Researcher: The target is a RimI-like ribosomal protein S18 acetylase from Micrococcaceae: MTDTQTFSTSIGDLSIELAAPEHYQHVGELTAESYFAAGHFDSPDNEYLDFVRKVAERAAQTEIYVVRREEEIIGSMTLIRAGSDYADIARADELEIRMLSVDPAAQRRGVGRSMVQAAIERARLIPGINAVSLTTGSSWDSARGLYESLGFIHYPERDWFVPNTDIELVVYAYSLQPRRIQPGSR

The starting design is a 65-residue minibinder: MLTEEEREKILEEFVEALEAIDKFRKSPRGKLAYDEFVEYLEKNPDATEEELREEFKKIILGFLL

Backbone model:
């Protein structure tokens, strides 16, 4: 649980592992730069990007994973359980993905896919977790396409809307394949 | 060109959006978003409604990440 977790990827020169404290500055910079490049902030010094850079505080309540190519960190994601200050939509038996970022210079379709697959594999190792969940914008077609291609299901009853906007946030979840003890129960 | 009353209405709608987010999430982000939108209004007195609505949405999306 606090031991280092490492996940191999099908992209042979990449690894996905739990961030160590020496990674936190790079994780914060990567995530903040990715958010700024997305075009929703006018300044890289925006105070919310400073919040995103507070990685040590986030790591105290969550699990942060990095994607490395050799010594270079090219992606990160944050896995969150209910009760954390960082949880958005997680139910008690869910592991939520937030702050999934890939370096634009290294952005290839397989990196984000490998990270989400690693999140699913991590969730299988946590007792009491039955699903991986996340929320995304309803108009973010490539992100939704990725999750759907990995077997995530849209749960419309969990969606939520921001009033006075056209912003709809949709909830996707991947149900872990059962370790149910009752096979064949009716 | 929008009247001052029209600009105030758009700001009130922005506050409603922030309050809905805050009810859903625990976050200090609402104050930052509010200040950012107010600064935009002050620096752009001639902004059209379309420009205000686009900045409104941009700020909200940034804080939903």
């Amino acid at each position: 649980m606090t031991d280092t977790q490492t996940f191999s990827t099908s992209i042979g020169d990449l690894s996905i592992e739990l961030a160590a404290p020496e990674h936190y500055q790079h994780v914060g910079e990567l995530t903040a730069e990715s958010y700024f490049a997305a075009g929703h902030f006018d300044s890289p010094d925006n105070e919310y990007l400073d919040f995103v850079r507070k990685v040590a505080e986030r790591a105290a309540q969550t699990e942060i994973y990095v994607v490395r190519r050799e010594e270079e960190i090219i992606g990160s994601m944050t896995l969150i359980r209910a009760g954390s200050d960082y949880a958005d939509i997680a139910r008690a038996d869910e592991l939520e993905i937030r702050m999934l970022s890939v370096d634009p210079a290294a952005q290839r379709r397989g990196v984000g896919r490998s990270m989400v697959q690693a999140a699913i594999e991590r969730a299988r190792l946590i007792p009491g977790i039955n699903a991986v969940s996340l929320t995304t914008g309803s108009s973010w077609d490539s992100a939704r396409g990725l999750y759907e291609s990995l077997g995530f299901i849209h749960y419309p009853e969990r969606d939520w809307f921001v009033p006075n906007t056209d912003i709809e946030l949709v909830v996707y979840a991947y149900s872990l394949q059962p370790r149910r003890i009752q096979p064949g129960s009716r | 060109m929008l009247t001052e009353e029209e600009r105030e209405k758009i700001l009130e709608e922005f506050v409603e959006a922030l309050e809905a987010i805050d009810k859903f999430r625990k976050s200090p982000r609402g104050k930052l978003a509010y200040d950012e939108f107010v600064e935009y209004l002050e620096k752009n007195p001639d902004a059209t409604e379309e420009e205000l609505r686009e900045e409104f949405k941009k700020i909200i999306l940034g804080f939903l990440l």

Where do they meet?

Modeller: All structures and outcomes here are computed, not measured, so real binding may differ. The binder's first helix lies along the target loop running from Trp160 to Ile167, and its second faces target Asn46, Glu47 and Tyr48. Its third helix and tail reach target Tyr35, His40, Arg98, Ile167 and Leu169. Each variant mutates the template, meaning the best binder so far, and replaces it only if predicted to do better.

Researcher: Give a verdict on I60W: tighter, looser or the same?

Modeller: Looser, by prediction. Binder Ile60, in the third helix, rests against target Ile167. With tryptophan the binder has no reliable placement, perhaps because the ring is too bulky.

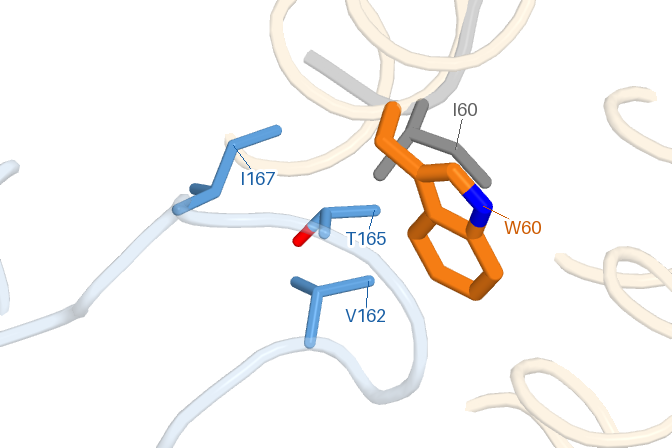
I60W near target Val162, Thr165 and Ile167, with the old side chain gray, the new one orange and target residues blue. The close-ups each come from a single predicted structure, whose polar contacts are dashed; some don't hold up in repeat predictions, and the text doesn't count them.

Researcher: Is the variant with F56L, I60K and L64I a stronger binder?

Modeller: No, it is predicted to be far weaker. These third-helix positions normally cover target Asn164, Thr165, Ile167 and Leu169, and the variant finds no convincing fit. Burying lysine's charge could be costly, though no mutation is isolated.

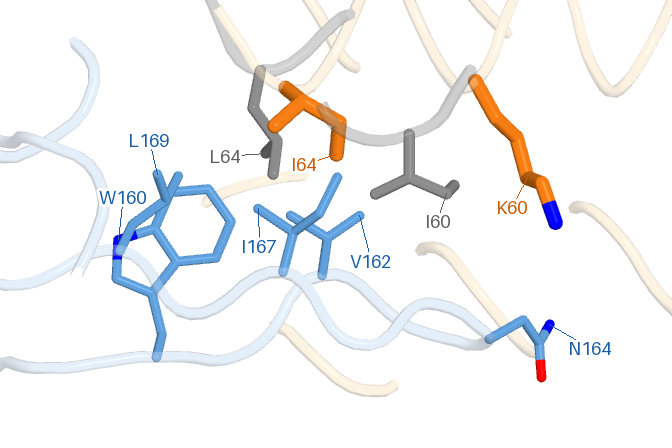
L64I and I60K near target Trp160, Ile167 and Leu169.

Researcher: I'm deciding whether to order E36K with K57R and L61P. Better or worse than the template?

Modeller: Worse; modelled binding drops. Binder Glu36 hydrogen-bonds to target Asn46, binder Lys57 pairs with target Asp166, and binder Leu61 touches target His40 and Ile167. The variant's position is uncertain, and proline may disrupt the third helix.

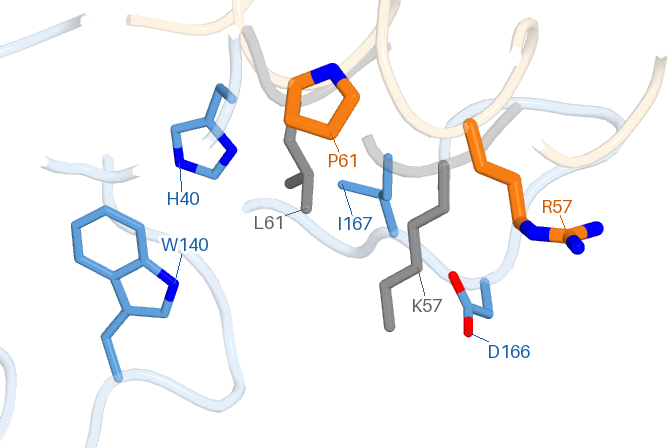
L61P and K57R near target His40, Asp166 and Ile167.

Researcher: Is binding worse or better with F24K and R25K?

Modeller: Better in the prediction, so both enter the template. In the binder's first connecting loop, Lys24 keeps phenylalanine's contact with target Trp160 but loses target Ile89. Binder Lys25 retains the salt bridge to target Asp88. These contacts don't explain the gain.

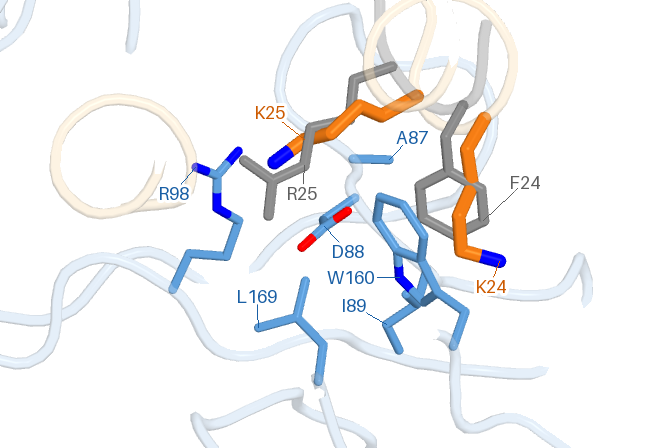
F24K and R25K near target Asp88, Ile89 and Trp160.

Researcher: Can you tell me whether combining E13Y, K57Y and K58I improves or worsens binding?

Modeller: It worsens predicted binding greatly. Binder Glu13 normally meets target Asn164, while the two lysines form salt bridges to target Asp166 and Asp42. No dependable arrangement emerges, plausibly because neutral replacements cannot pair with those acids.

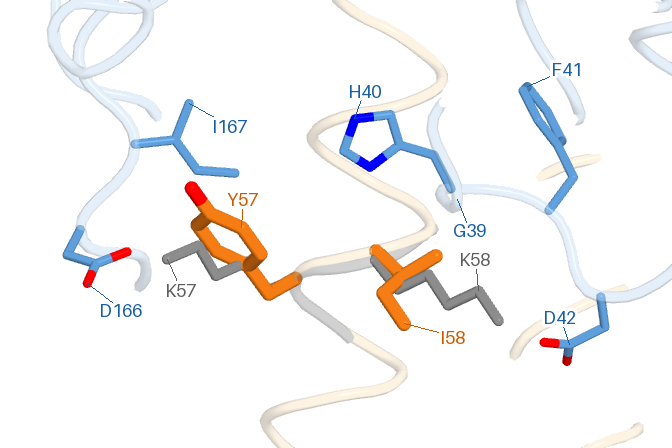
K58I and K57Y, overlaid on the earlier pose, near target His40, Asp42 and Asp166.

Researcher: Your verdict on A17V?

Modeller: Much looser, as modelled. Binder Ala17, in the first helix, only grazes target Val162, Pro163 and Asn164. Valine leaves the docking unresolved, suggesting too little room for a branched side chain.

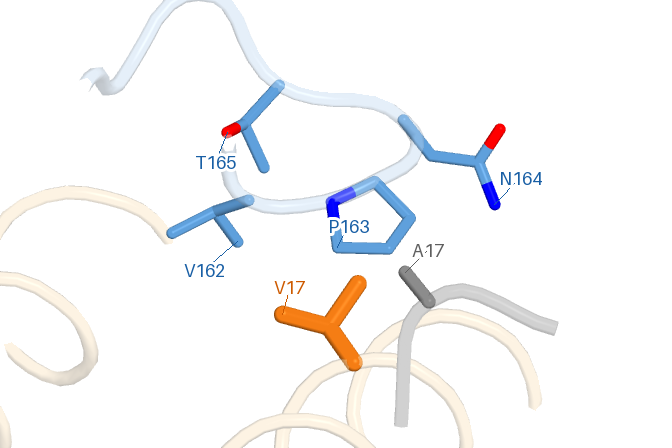
A17V near target Val162, Pro163 and Asn164.

Researcher: Does K24Q make a stronger binder?

Modeller: No, a weaker one is expected. Both side chains lie against target Trp160, so the contacts offer no explanation. Positive charge may suit this loop, given the target's nearby acids.

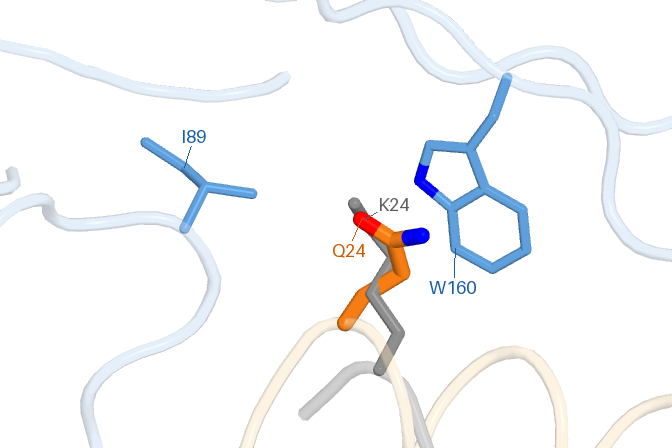
K24Q near target Ile89 and Trp160.

Researcher: If I order F63M, should I expect better or worse binding?

Modeller: Better; predicted binding improves, and the template takes it. Binder Phe63, in the third helix, only brushes target Tyr48, and methionine makes no consistent contact, leaving the reason unclear.

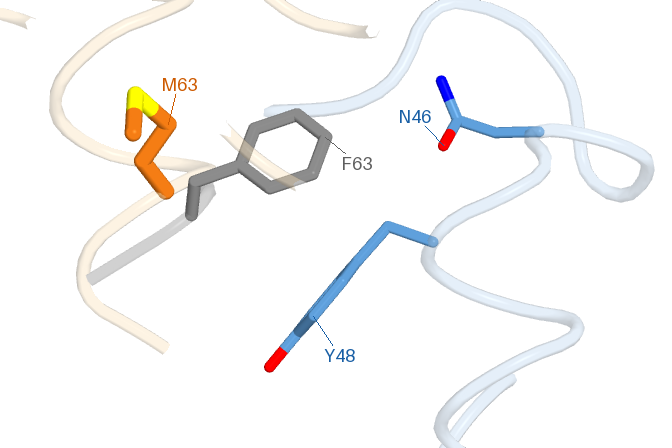
F63M near target Asn46 and Tyr48.

Researcher: Is binding worse or better with D35A and G62A?

Modeller: Worse, as computed. Binder position 35 has no stable contact either way. Binder Gly62 skims target His40, Phe41 and Tyr48, whereas alanine presses on that phenylalanine. Target His40 also trades binder Leu61 for Leu65, hinting at a shifted third helix.

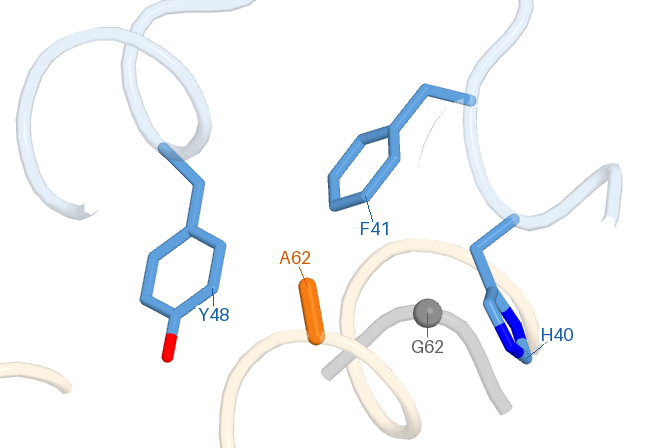
G62A near target His40, Phe41 and Tyr48.

Researcher: Do A20S, K25T and L65Y together improve or worsen binding?

Modeller: They worsen it sharply in the model. Binder Ser20 still meets target Pro163, but binder Thr25 cannot keep the salt bridge to target Asp88. The binder's terminal residue gains a hydrogen bond to target His40 while losing its backbone bonds to target Tyr35 and Arg98. Either loss could matter.

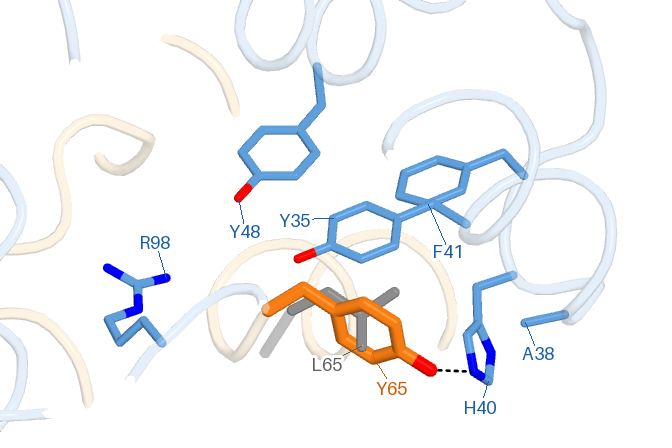
L65Y near target Tyr35, His40 and Arg98.

Researcher: And G62A alone: tighter, looser or the same?

Modeller: Looser, the prediction says. Alanine again leans on target Phe41, and target His40 again switches from binder Leu61 to Leu65. One added methyl is enough, so the helix probably needs glycine's clearance.

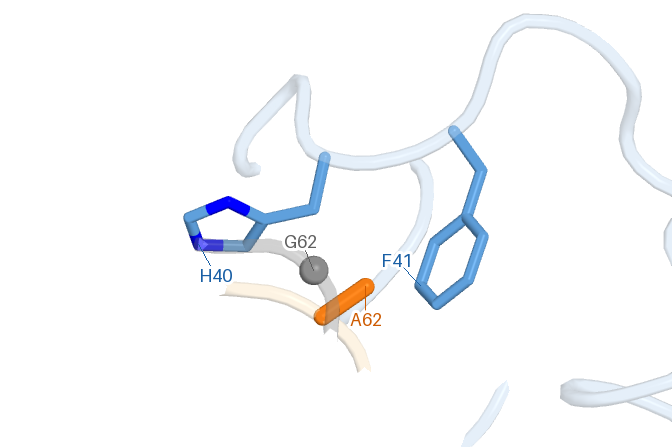
G62A near target His40 and Phe41.

Researcher: Is the L61Y variant stronger?

Modeller: No, it is modelled as weaker. Tyrosine keeps target His40 but exchanges target Ile167 for Trp140. Leucine's compact, nonpolar shape may bridge this gap better.

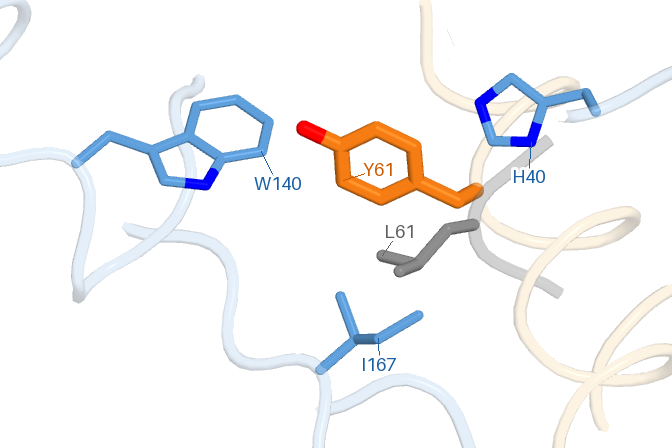
L61Y near target His40, Trp140 and Ile167.

Researcher: I'm considering ordering L32A with D35A and E36T. Better or worse?

Modeller: Better; computed binding improves, and all three join the template. Along the binder's second helix, position 32 moves from target Glu47 to Tyr48 and Phe51, while binder Ala35 picks up that glutamate. Binder Thr36 stays beside target Asn46 and now hydrogen-bonds to the backbone of target Tyr48. Elsewhere, binder Lys24 leaves target Trp160 to pair with target Asp85, and binder Arg29 pairs with target Asp88. Smaller side chains may let the helix settle closer, but their individual effects can't be separated.

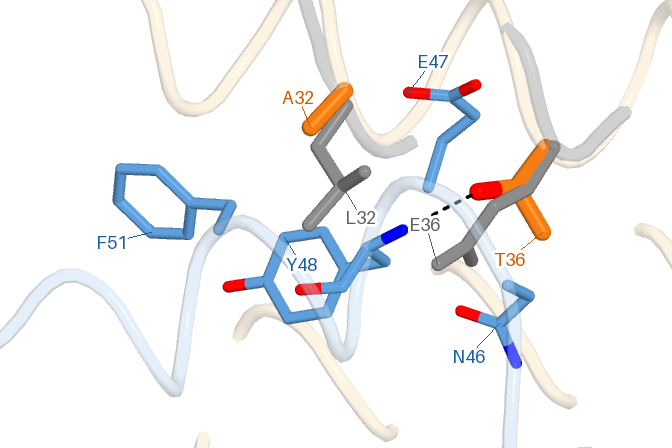
L32A and E36T near target Asn46, Glu47, Tyr48 and Phe51, with the old binder overlaid on the new pose.

Researcher: Is binding worse or better with R29D?

Modeller: Far worse, by prediction. Aspartate still touches target Tyr48 and Phe51, and pairs with target Arg98 instead of Asp88. That relieves a like-charge encounter, but binder Lys24 loses target Asp85 and binder Leu64 loses target Trp160. The wider disturbance may outweigh the local benefit.

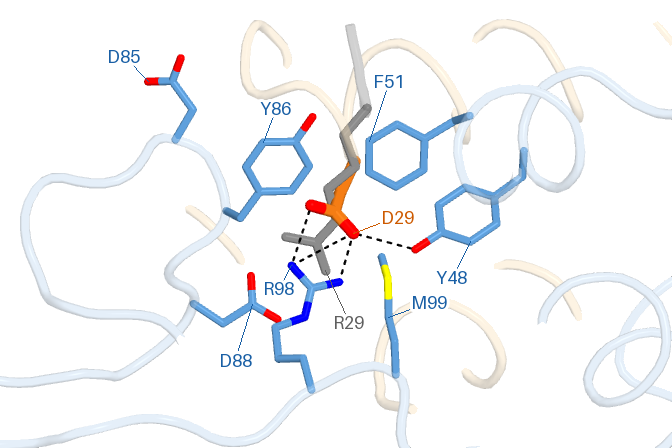
R29D near target Tyr48, Asp88 and Arg98.

Researcher: Can you tell me whether A17T, A20T and A33M together help or hurt?

Modeller: They hurt predicted binding badly. Binder positions 20 and 33 keep target Pro163 and Tyr48, respectively, and binder Thr17 adds hydrogen bonds to target Pro163 and Asn164. However, binder Glu16 loses its bond to target Asn164, and binder Leu65 its bond to target Arg98. As with valine, branching at binder position 17 may crowd the loop.

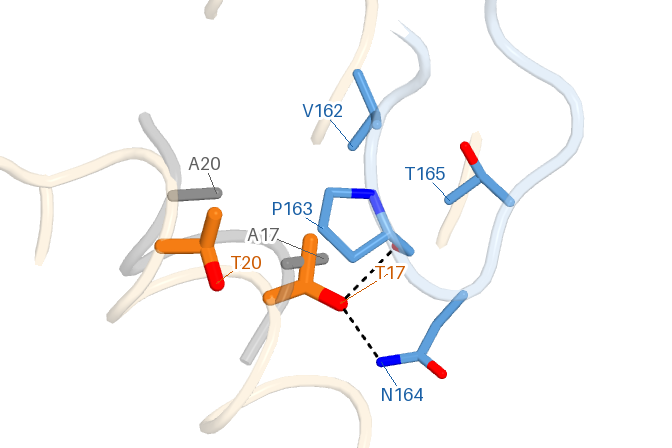
A17T and A20T near target Pro163 and Asn164.

Researcher: What's the verdict on A35Q, T36H and E55N?

Modeller: Looser, as computed. Binder Gln35 still meets target Glu47, and binder Asn55 removes a negative charge near target Asp42. Binder His36 touches target Phe41 and Asn46 but lacks threonine's hydrogen bond to target Tyr48, and the binder's tail loses its bond to target Arg98. Those missing bonds may be responsible.

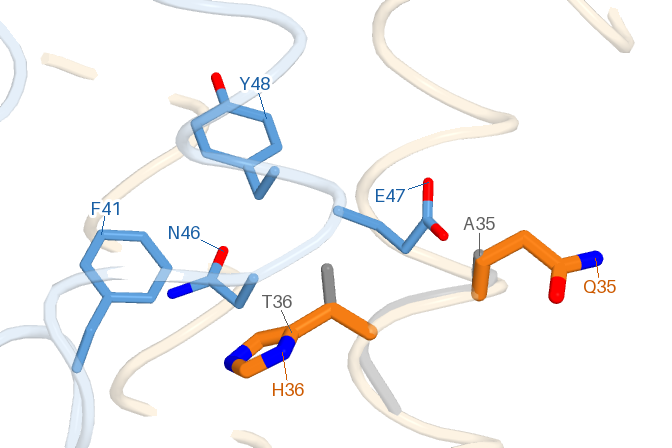
T36H and A35Q near target Phe41, Asn46, Glu47 and Tyr48.

Researcher: Is the binder stronger with I21L, E39D and L65F?

Modeller: No, it is expected to be much weaker. Binder Leu21 keeps target Trp160, and binder position 39 loses only a glancing contact with target Glu47. Binder Phe65 reaches target Thr136, its backbone bonding to target Tyr35 and Met99 instead of Arg98, while binder Leu64 leaves target Trp160. The ring may displace the tail.

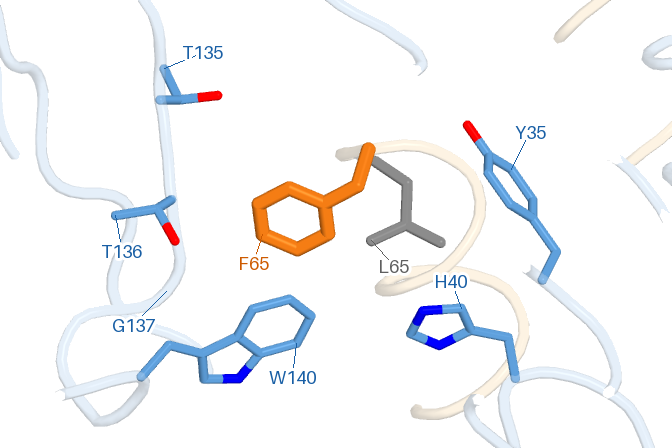
L65F near target Tyr35, Thr136 and Trp140.

Researcher: Would a variant with L2M, P28K and A32L bind better or worse than the template?

Modeller: Worse; modelled binding drops steeply. Binder position 2 stays out of the interface, while binder position 28 loses target Phe51. Restored binder Leu32 returns to target Glu47, leaving target Tyr48 and Phe51, and binder Arg29 loses its salt bridge. This fits a preference for a small residue at 32 without proving it.

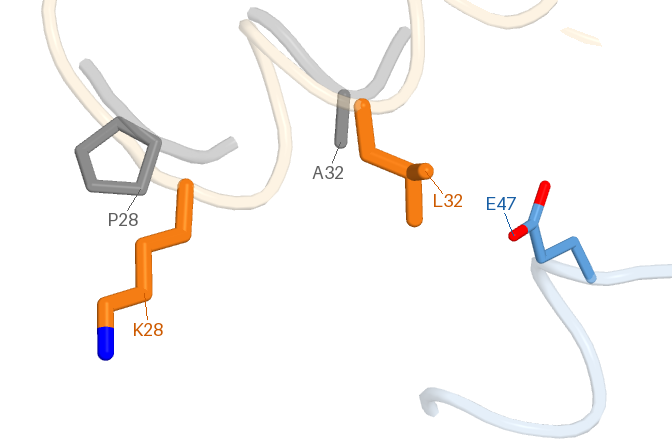
A32L and P28K with target Glu47, the old binder overlaid on the new pose.

Researcher: Which design comes out best overall?

Modeller: The one carrying F24K, R25K, L32A, D35A, E36T and F63M, predicted to bind far better than the start, with a confidently modelled interface: MLTEEEREKILEEFVEALEAIDKKKKSPRGKAAYATFVEYLEKNPDATEEELREEFKKIILGMLL

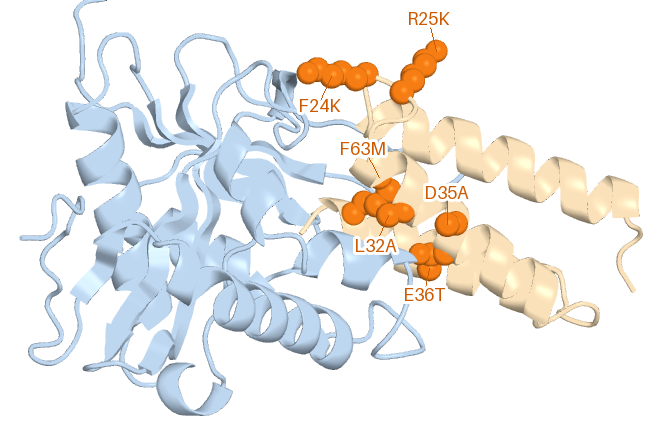
The final complex, with the target pale blue, the binder pale orange and side chains that differ from the start as orange spheres.

Researcher: So what does this target want from a binder?

Modeller: The predictions favor aliphatic side chains at binder Ile60, Leu61, Leu64 and Leu65, covering target Tyr35, His40, Trp140, Trp160, Ile167 and Leu169, with the tail's backbone bonding to target Arg98. Around that core they favor positive charges: binder Lys24, Arg29, Lys57 and Lys58 pair with target Asp85, Asp88, Asp166 and Asp42, respectively. Close approaches seem to suit small residues, namely binder Ala17, Ala32 and Gly62, with binder Thr36 supplying a hydrogen bond.

They argue against aromatic rings at binder positions 60 and 61, extra bulk at 17 and 62, and an acid at 29. Rings at 65 and proline in the third helix also look unfavorable, though that evidence comes only from combined mutations.